The starting design is a 91-residue minibinder that lays a four-stranded sheet and one helix against a surface made mostly of glycine-rich loops. That surface belongs to the target, a putative auto-transporter adhesin head GIN domain-containing protein from Bacteroidota.

Target sequence: MQQMKQLILLLGLGLGVFSANAQNEKNLVFDANAEARMVSGFTAVEVSGAIDLFLSQGNEEAAAVSASSAEAIGRIRTEVKNGTLHIYFDGKGWNWKTWGNNKMKAYVTFKNLSRVEASGACNVKSTEAIKVPELKIQLSGASDYTGELQVGLLKLDASGASNVRVSGKADKLEVDASGACSIKAFDLKADYGKLDASGASNIRVTIQKELNAEASGGSNIYYRGEGMIRNISSSGGASVKRKTDE

Starting binder sequence: DDDQLYFFEPVLYPNGKVVIVITPGGWTKEEVKEELEEMVEYFKEEEDKIYNVTIEVHDVLGGPISFSVDGEIVTGKELVEKLEELLELLD

Backbone model:
Amino acid sequence: MQQMKQLILLLGLGLGVFSANAQNEKNLVFDANAEARMVSGFTAVEVSGAIDLFLSQGNEEAAAVSASSAEAIGRIRTEVKNGTLHIYFDGKGWNWKTWGNNKMKAYVTFKNLSRVEASGACNVKSTEAIKVPELKIQLSGASDYTGELQVGLLKLDASGASNVRVSGKADKLEVDASGACSIKAFDLKADYGKLDASGASNIRVTIQKELNAEASGGSNIYYRGEGMIRNISSSGGASVKRKTDE
Amino acid sequence: DDDQLYFFEPVLYPNGKVVIVITPGGWTKEEVKEELEEMVEYFKEEEDKIYNVTIEVHDVLGGPISFSVDGEIVTGKELVEKLEELLELLD
């Protein structure tokens, strides 16, 4: 059926089969339960529920979803509205006690991306570097983002118990972290940094030219790099501390 | 107000992680309260079990976050207390 052919093409395109030769095929995750979804016309992705989102940058736009059962797959909705791809689980009438057992996944190939938003308990990952001029990553609930980025402006907004792990390069990095979030970005080389941490959040960054940092509550900011300190402010039990590259 | 719609995402994992996010969406206040009340009754039977709990209520129209629990380790009894606080705030 066309779904199995579309799955093979989507996974190939979305997981880099056309941009990765046969020697990289062992690193691809084939998902026998994946079902293709017809999507186009987006530069932003919003995922919610308990869905693991796998992002790939390529020449085509594509999406597929999977879960541990056909019933759960049928409740995963994919809709493009005003340039945003919305991926969520329709949980009305679903037994919330078993929601975390659905092993829900979404595979999205995009051409250009300006915003990724995750809420609930979603984990967002990319296997290849994402190269875009500007990217906003917004996480709430207990959502995570992991990946390599090569961007001009990176905005990270994390709340709840969300975690970010990013590497690569940015010209400008803006981070707002509240609640109990962890931002691990020592491996992201940023020229300019503007950091706000509150609650019990922790931010780790490498800043090469100029740093502005504010920490409050019981939050901690750790920075590396040769950046000139333009402003550092801390209050409460919070701290902003330099760490050496060791 | 009763006309406000919510998006409600309750997730329980087998390892005791609990995540509840409420944002503007397609659920009525009454539907959200019914689910929260069911959760309260469930966790009353689990009073001594340990959970890692995150709860966030967001108003996408720019209103303040009126309730949050940010990755707290709590007992089922304490989780019930937090859910009852949330129910009161949704009145």
């Amino acid at each position: 059926m066309q779904q199995m052919k579309q799955l093979i093409l989507l996974l190939g395109l979305g997981l880099g089969v056309f941009s990765a030769n046969a020697q990289n095929e062992k690193n691809l995750v084939f998902d026998a339960n994946a079902e293709a979804r017809m999507v186009s016309g987006f530069t932003a992705v919003e995922v919610s529920g308990a869905i693991d989102l796998f992002l790939s940058q390529g020449n085509e736009e594509a999406a597929a979803v999977s879960a541990s059962s056909a019933e759960a797959i049928g409740r995963i909705r994919t809709e493009v509205k005003n340039g945003t791809l919305h991926i969520y689980f329709d949980g009305k009438g679903w037994n919330w006690k078993t929601w975390g057992n659905n092993k829900m996944k979404a595979y999205v190939t995009f051409k250009n991306l300006s915003r990724v938003e995750a809420s609930g308990a979603c984990n967002v990952k990319s296997t290849e570097a994402i190269k875009v001029p500007e990217l906003k990553i917004q996480l709430s609930g207990a959502s995570d983002y992991t990946g390599e980025l090569q961007v001009g402006l990176l905005k990270l907004d994390a709340s709840g118990a969300s975690n970010v792990r990013v590497s690569g390069k940015a010209d400008k990095l803006e981070v707002d972290a509240s609640g109990a979030c962890s931002i691990k970005a020592f491996d992201l080389k940023a020229d300019y940094g503007k950091l706000d941490a509150s609650g019990a959040s922790n931010i780790r960054v490498t800043i090469q030219k100029e740093l502005n940092a504010e920490a409050s509550g019981g939050s901690n900011i750790y920075y590396r790099g040769e950046g000139m300190i333009r402003n550092i402010s801390s209050s409460g039990g919070a701290s902003v501390k330099r760490k050496t590259d060791e | 107000d009763d006309d406000q719609l919510y998006f409600f995402e309750p997730v329980l994992y087998p390892n005791g992680k609990v995540v509840i996010v409420i944002t503007p969406g397609g659920w009525t206040k009454e539907e959200v309260k019914e689910e929260l009340e069911e959760m309260v009754e469930y966790f009353k039977e689990e009073e001594d079990k340990i959970y890692n709990v995150t709860i966030e209520v967001h108003d996408v129209l720019g209103g303040p976050i009126s309730f949050s629990v940010d990755g707290e380790i709590v007992t089922g009894k304490e989780l019930v207390e937090k859910l009852e606080e949330l129910l009161e705030l949704l009145d």

The binder's first strand runs past target S48, G49, W96, W99 and G100. Its first helix meets target K92, W96 and K97, while the other strands cover the turns around target G120, G141 and G160.

All structures and outcomes here are computed predictions, with nothing measured in a laboratory. Each mutant is compared with the parent sequence, meaning the best design so far. Residues belong to the binder unless marked as the target's.

## Mutant 1: positions 11 and 54

The swaps are V to F at position 11 and T to H at position 54. V11 rests against target A50 and W99, and T54 against target G141. The mutant ranks far worse and cannot be placed reliably on the target. Either larger side chain may crowd a close-fitting sheet.

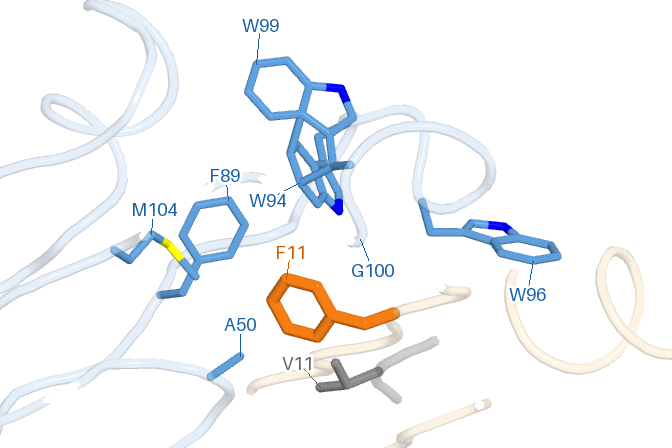
V to F at position 11 near target A50, W96 and W99, with the old side chain gray, the new one orange and target residues blue. These views use one predicted model apiece and draw its polar contacts as dashes; some don't hold up in repeat predictions, and the text doesn't count them.

## Mutant 2: position 57

V to A at position 57 trims a third-strand residue that has no lasting contact with the target. The ranking is essentially unchanged, and the parent sequence stays. A57 also lies clear of the target, which probably explains the indifference, although F7 picks up a contact with target S48.

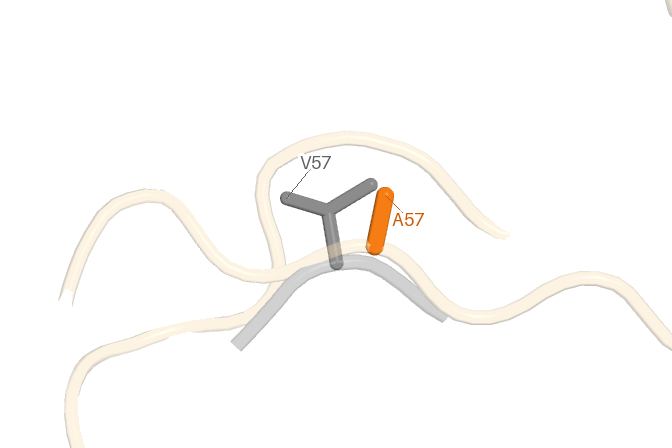
V to A at position 57, with no target residue near enough to draw.

## Mutant 3: positions 27 and 58

W to S at position 27 comes with H to T at position 58. W27 lies in a loop against target G91 and K92, while H58 only grazes target S140 and S159. Together the swaps are predicted to diminish binding greatly, and no dependable complex emerges. Losing the broad tryptophan ring is a plausible cause, though it is not tested alone.

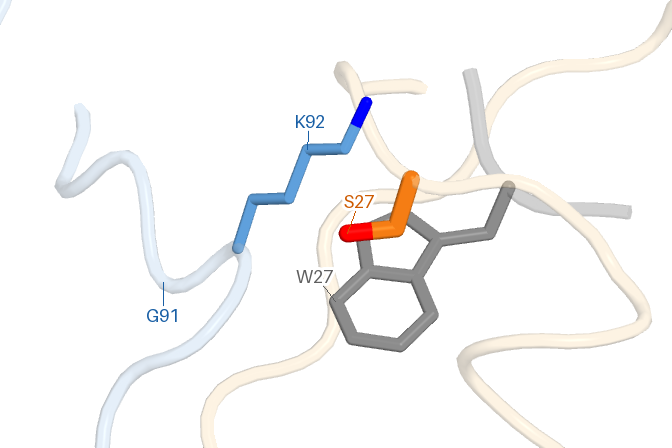
W to S at position 27, beside target G91 and K92.

## Mutant 4: positions 19 and 70

This mutant pairs V to L at position 19 with D to E at position 70. V19 sits on target G120, A121 and A142, and D70 on target G160 and G179. It ranks far worse, with its placement uncertain. Each swap preserves chemical character and adds just one carbon, suggesting that at least one site has little spare room.

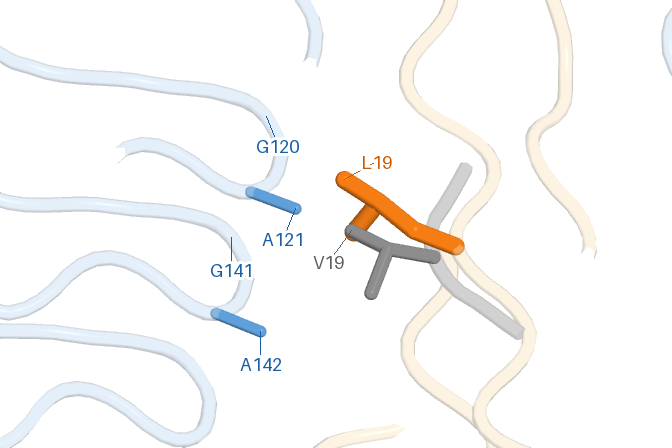
V to L at position 19, among target G120, A121, G141 and A142.

## Mutant 5: positions 9, 35 and 56

Three glutamates change: E to R at position 9, E to R at position 35 and E to D at position 56. E9 hydrogen-bonds to target S48, S119 and the G49 backbone, and E56 to target S159 and the G141 and G160 backbones. E35 just brushes target W96.

Predicted binding falls sharply, leaving no trustworthy pose. Arginine cannot replace a carboxylate as a hydrogen-bond acceptor, and aspartate has a shorter reach, so either polar anchor may be lost.

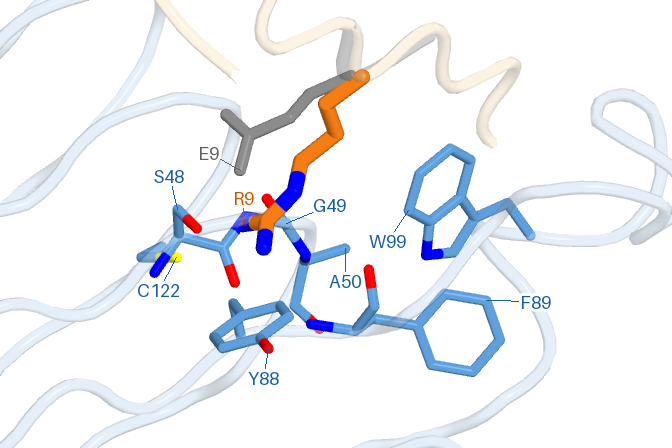
E to R at position 9, overlaid on the earlier pose near target S48, G49 and W99.

## Mutant 6: position 13

Y to F at position 13 removes the hydroxyl from a ring lying against target G100 and A121. The mutant ranks better and becomes the parent sequence. F13 keeps both contacts, and E9 now also rests on target W99. The ring appears to be what this small, largely nonpolar patch needs, while the hydroxyl may have cost energy to remove from water.

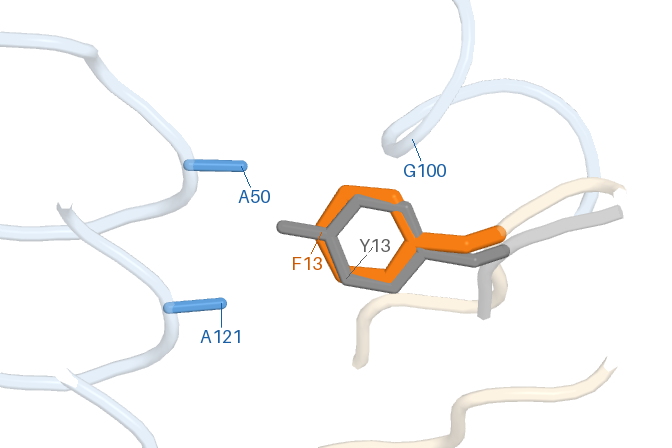
Y to F at position 13, with target A50, G100 and A121.

## Mutant 7: positions 13, 19 and 70

The swaps are F to K at position 13, V to N at position 19 and D to N at position 70. F13 and V19 share the patch around target A121, and D70 meets target G160 and G179. This combination ranks far worse and has no reliable docked arrangement. Putting polar groups on a nonpolar patch is a likely penalty, although the lost charge at position 70 could contribute.

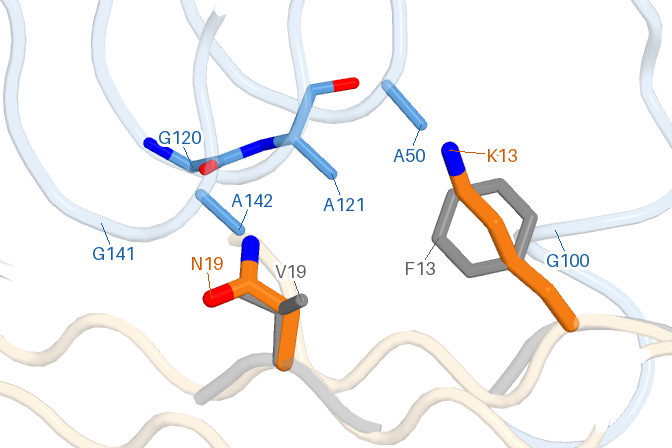
V to N at position 19 and F to K at position 13, overlaid on the earlier pose near target G100, G120, A121 and A142.

## Mutant 8: positions 14, 35 and 54

Here P to E at position 14 joins E to V at position 35 and T to V at position 54. P14 touches target N101, E35 skims target W96, and T54 lies on target G141. The set is predicted to boost binding, and all three swaps enter the parent sequence.

E14 and V54 keep their predecessors' partners, while V35 settles against target W96. V11 loses its contact with target A50, and E38 its salt bridge to target K97. Better nonpolar cover for the tryptophan may outweigh these losses, but this mutant cannot apportion the credit.

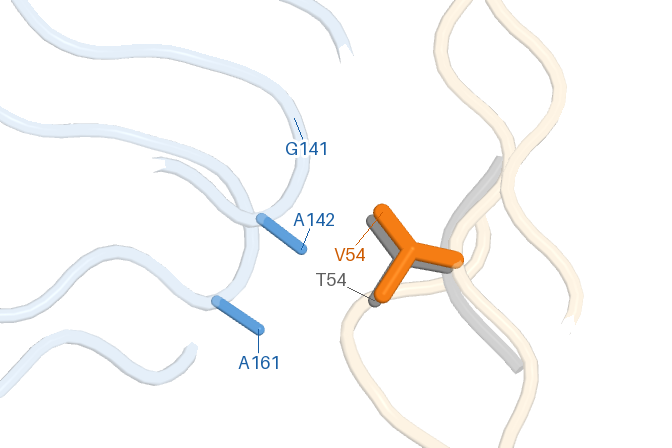
T to V at position 54, near target G141, A142 and A161.

## Mutant 9: positions 7 and 81

F to H at position 7 is combined with E to K at position 81. In the parent sequence F7 leans on target S48, and E81, in the second helix, makes no persistent target contact. The result ranks better, so both swaps are carried forward. H7 only skims target S48, K81 stays clear, and the E14 backbone gains a hydrogen bond to target N101. Contacts at the swapped positions do not explain the gain.

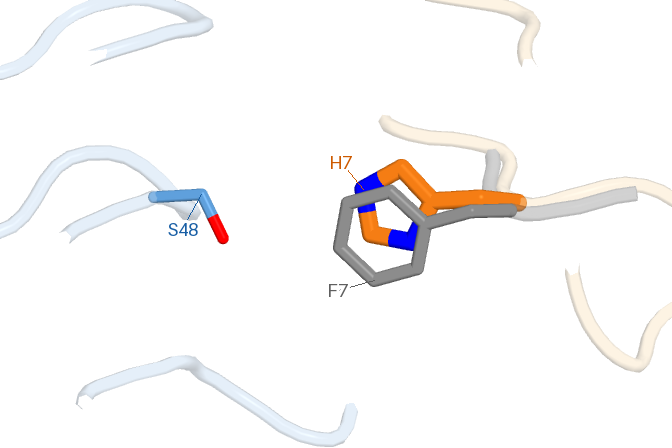
F to H at position 7, beside target S48.

## Mutant 10: positions 13, 31 and 71

The swaps are F to L at position 13, E to W at position 31 and G to I at position 71. F13 covers target G100 and A121, E31 forms a salt bridge with target K92, and G71 lightly touches target A161. The mutant ranks far worse.

W31 lies against target G91 and K92, and I71 reaches target G160 and G179. However, the salt bridge is gone, L13 hardly reaches target A121, and the first strand loses contacts with target K97 and W99. The new packing apparently cannot compensate.

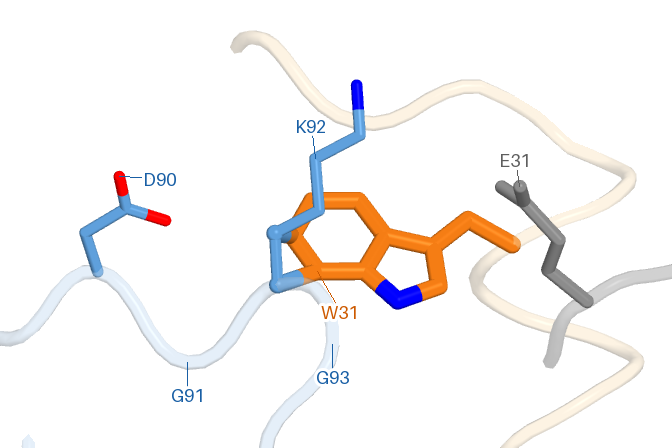
E to W at position 31, by target D90, G91, K92 and G93.

## Mutant 11: positions 13, 14 and 19

F to I at position 13 accompanies E to Y at position 14 and V to L at position 19. F13 and V19 both touch target A121, and E14 engages target N101. Binding is predicted to diminish steeply, and the binder's position is unresolved. The outcome fits a preference for a flat ring at 13 and a compact residue at 19, without isolating either.

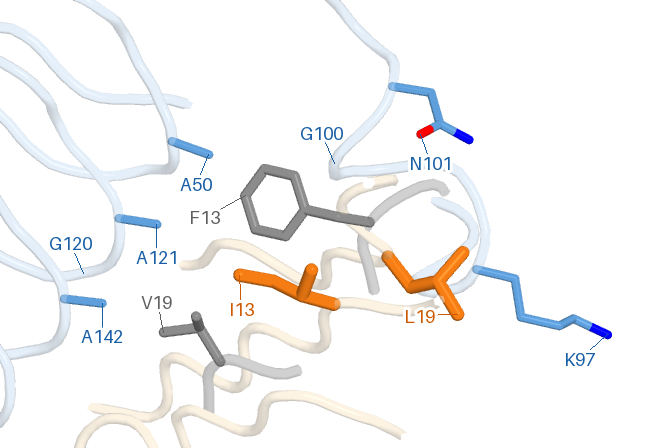
F to I at position 13 and V to L at position 19, overlaid on the earlier pose near target G100, G120 and A121.

## Mutant 12: positions 8 and 56

This mutant carries F to I at position 8 and E to I at position 56. F8 has only a glancing contact with target W99, whereas E56 hydrogen-bonds to the backbones of target G141 and G160. It ranks far worse and yields no convincing complex. An isoleucine side chain cannot make those bonds, though losing the ring at position 8 may matter too.

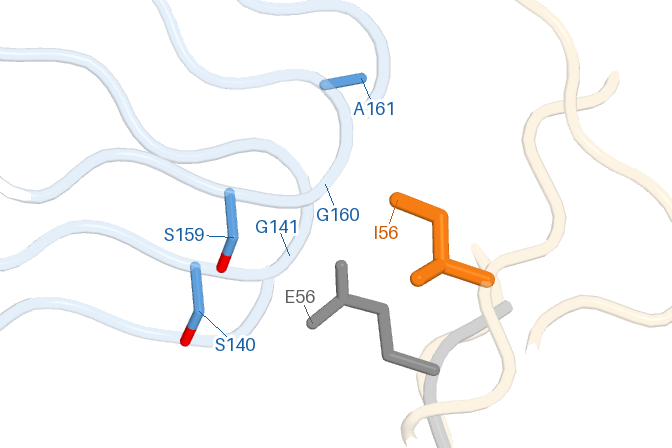
E to I at position 56, among target S140, G141, S159 and G160.

## Mutant 13: position 35

V to N at position 35 alters a helix residue nestled against target W96. This swap alone ranks far worse. N35 scarcely reaches the tryptophan, and the E14 backbone loses its bond to target N101. Since asparagine is similar in size but polar, the site probably favors a nonpolar surface, supporting a role for V35 in mutant 8.

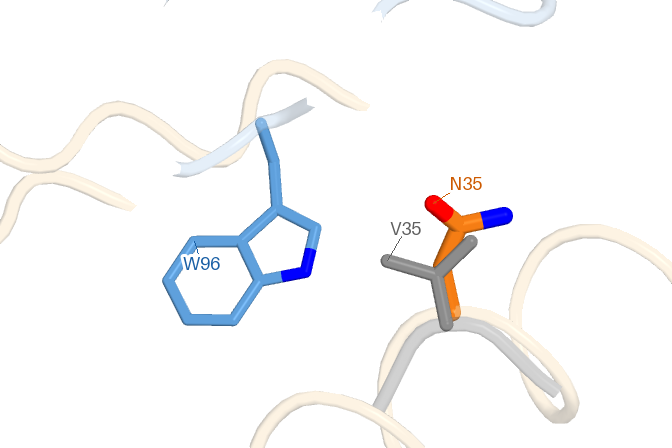
V to N at position 35, next to target W96.

## Mutant 14: positions 14, 35 and 46

Two reversions, E to P at position 14 and V to E at position 35, come with E to K at position 46. E14 contacts target N101, V35 contacts target W96, and E46 has no regular target partner. A large drop in predicted binding follows.

E35 hydrogen-bonds to target W96, and E38 regains its salt bridge to target K97. Yet P14 lacks the backbone bond to target N101, and E9 and P10 lose their packing with target W99. Added polar bonds seem a poor trade for the fit around these tryptophans.

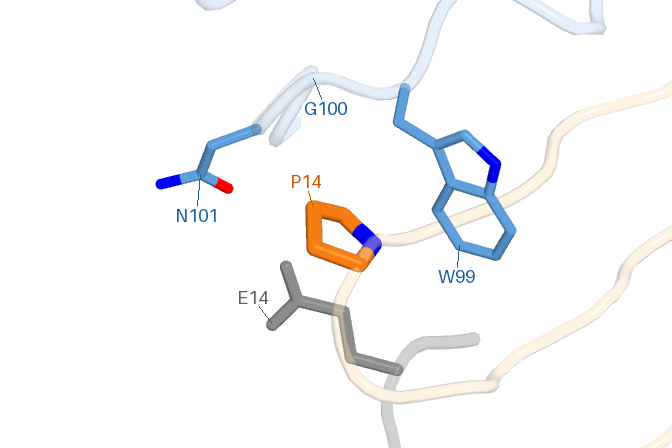
E to P at position 14, near target W99, G100 and N101.

## Mutant 15: position 8

F to L at position 8 replaces a ring that only brushes target W99. The mutant ranks worse. L8 is just as peripheral, and V11 regains target A50, but L12 loses its contact with target K97 and its backbone bond to target G100. The bond from E14 to target N101 also goes. F8 may therefore act indirectly, by holding the first strand in position.

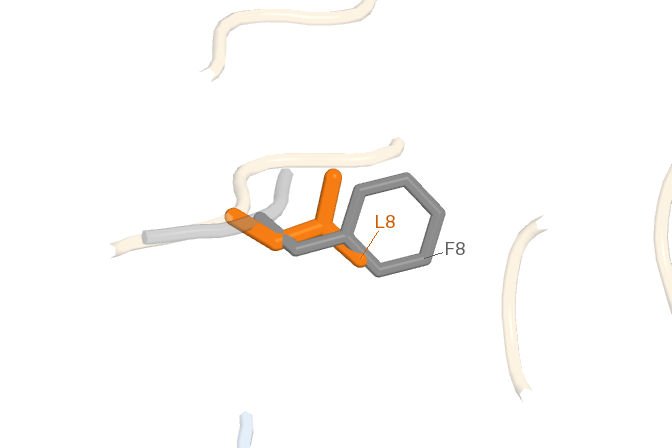
F to L at position 8, with no target residue within drawing range.

## Mutant 16: positions 10, 13 and 14

The swaps are P to F at position 10, F to E at position 13 and E to D at position 14. P10 fits against target W96 and W99, F13 against target G100 and A121, and E14 against target N101. Together they rank far worse.

The binder shifts, with F10 meeting target W94 and W96, and L12 and Y42 taking over target W99 from residues 9 to 11. E13 and D14 make only marginal contacts. Bulk at 10 or charge at 13 could each displace the strand.

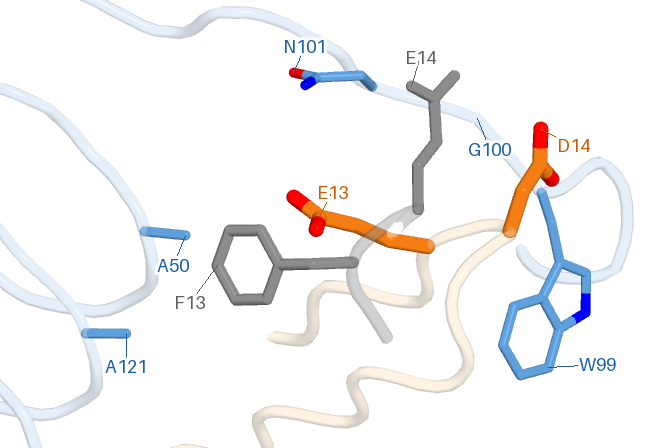
F to E at position 13 and E to D at position 14, near target W99, G100, N101 and A121.

## Mutant 17: positions 31, 38 and 43

The first helix receives E to L at position 31, E to S at position 38 and F to M at position 43. E31 pairs with target K92, while F43 presses on target W96 and E38 grazes it. These swaps are predicted to diminish binding severely, and the complex cannot be modelled with confidence. Loss of the salt bridge, the aromatic packing or both may be responsible.

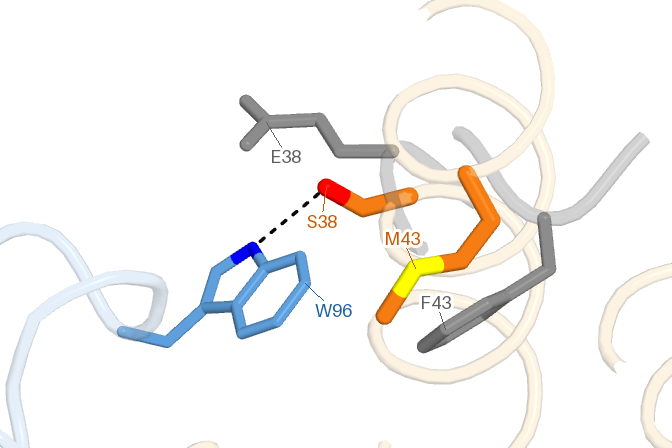
E to S at position 38 and F to M at position 43, around target W96.

## Mutant 18: position 68

S to E at position 68 lengthens a fourth-strand residue that has no stable target contact. The mutant ranks about level with the parent sequence and is not kept. E68 just reaches target G160, probably too lightly to matter.

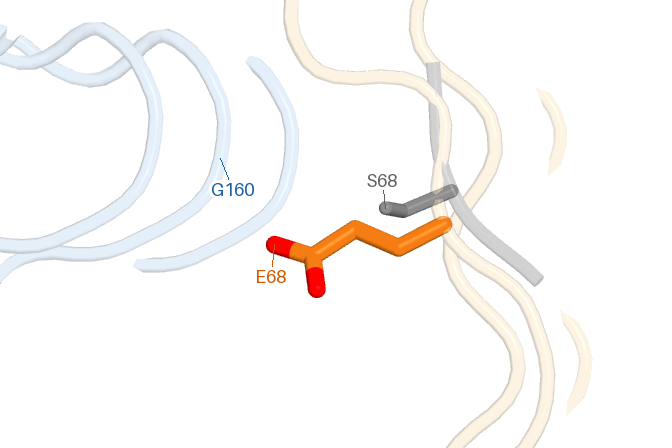
S to E at position 68, near target G160.

## What the target favors

The best design is mutant 9, which ranks far better than the start and has a confidently predicted interface. It carries H7, F13, E14, V35, V54 and K81.

Final binder sequence: DDDQLYHFEPVLFENGKVVIVITPGGWTKEEVKEVLEEMVEYFKEEEDKIYNVVIEVHDVLGGPISFSVDGEIVTGKELVKKLEELLELLD

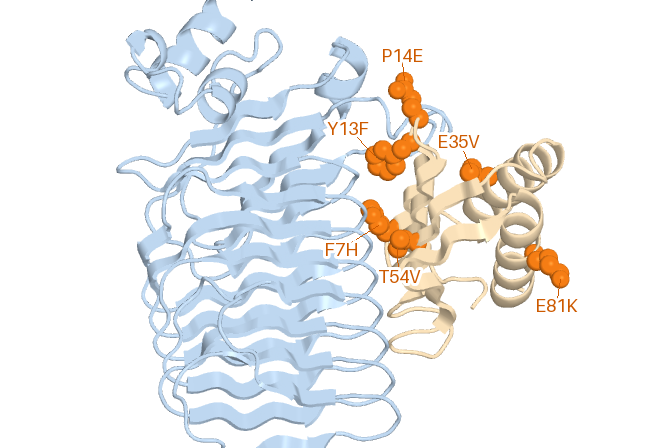
The final complex, with the target pale blue, the binder pale orange and side chains that differ from the start as orange spheres.

The predictions favor nonpolar cover for the target's tryptophans. P10, L12, V35, M39, Y42 and F43 surround target W96, while P10 and V11 meet target W99. On the glycine and alanine turns, they favor a ring at 13 and compact side chains at 19 and 54. Single swaps give the clearest support to F13, V35 and, despite its slight contact, F8. The other preferences are inferred from combined swaps and modelled contacts.

Polar anchors frame this packing. E9 bonds to the backbone of target G49, E56 to the backbones of target G141 and G160, and E31 pairs with target K92. The binder's own backbone at L12, E14 and G26 adds hydrogen bonds to the target's tryptophan-bearing loop, where W27 also rests.

The predictions argue against polar residues at 13, 19 or 35, extra bulk at 10, 11, 19, 54 or 70, loss of the rings at 8, 13, 27 or 43, and replacement of the anchoring glutamates. They favor keeping the first strand closely seated along target W96 to N101, even over gaining contacts elsewhere.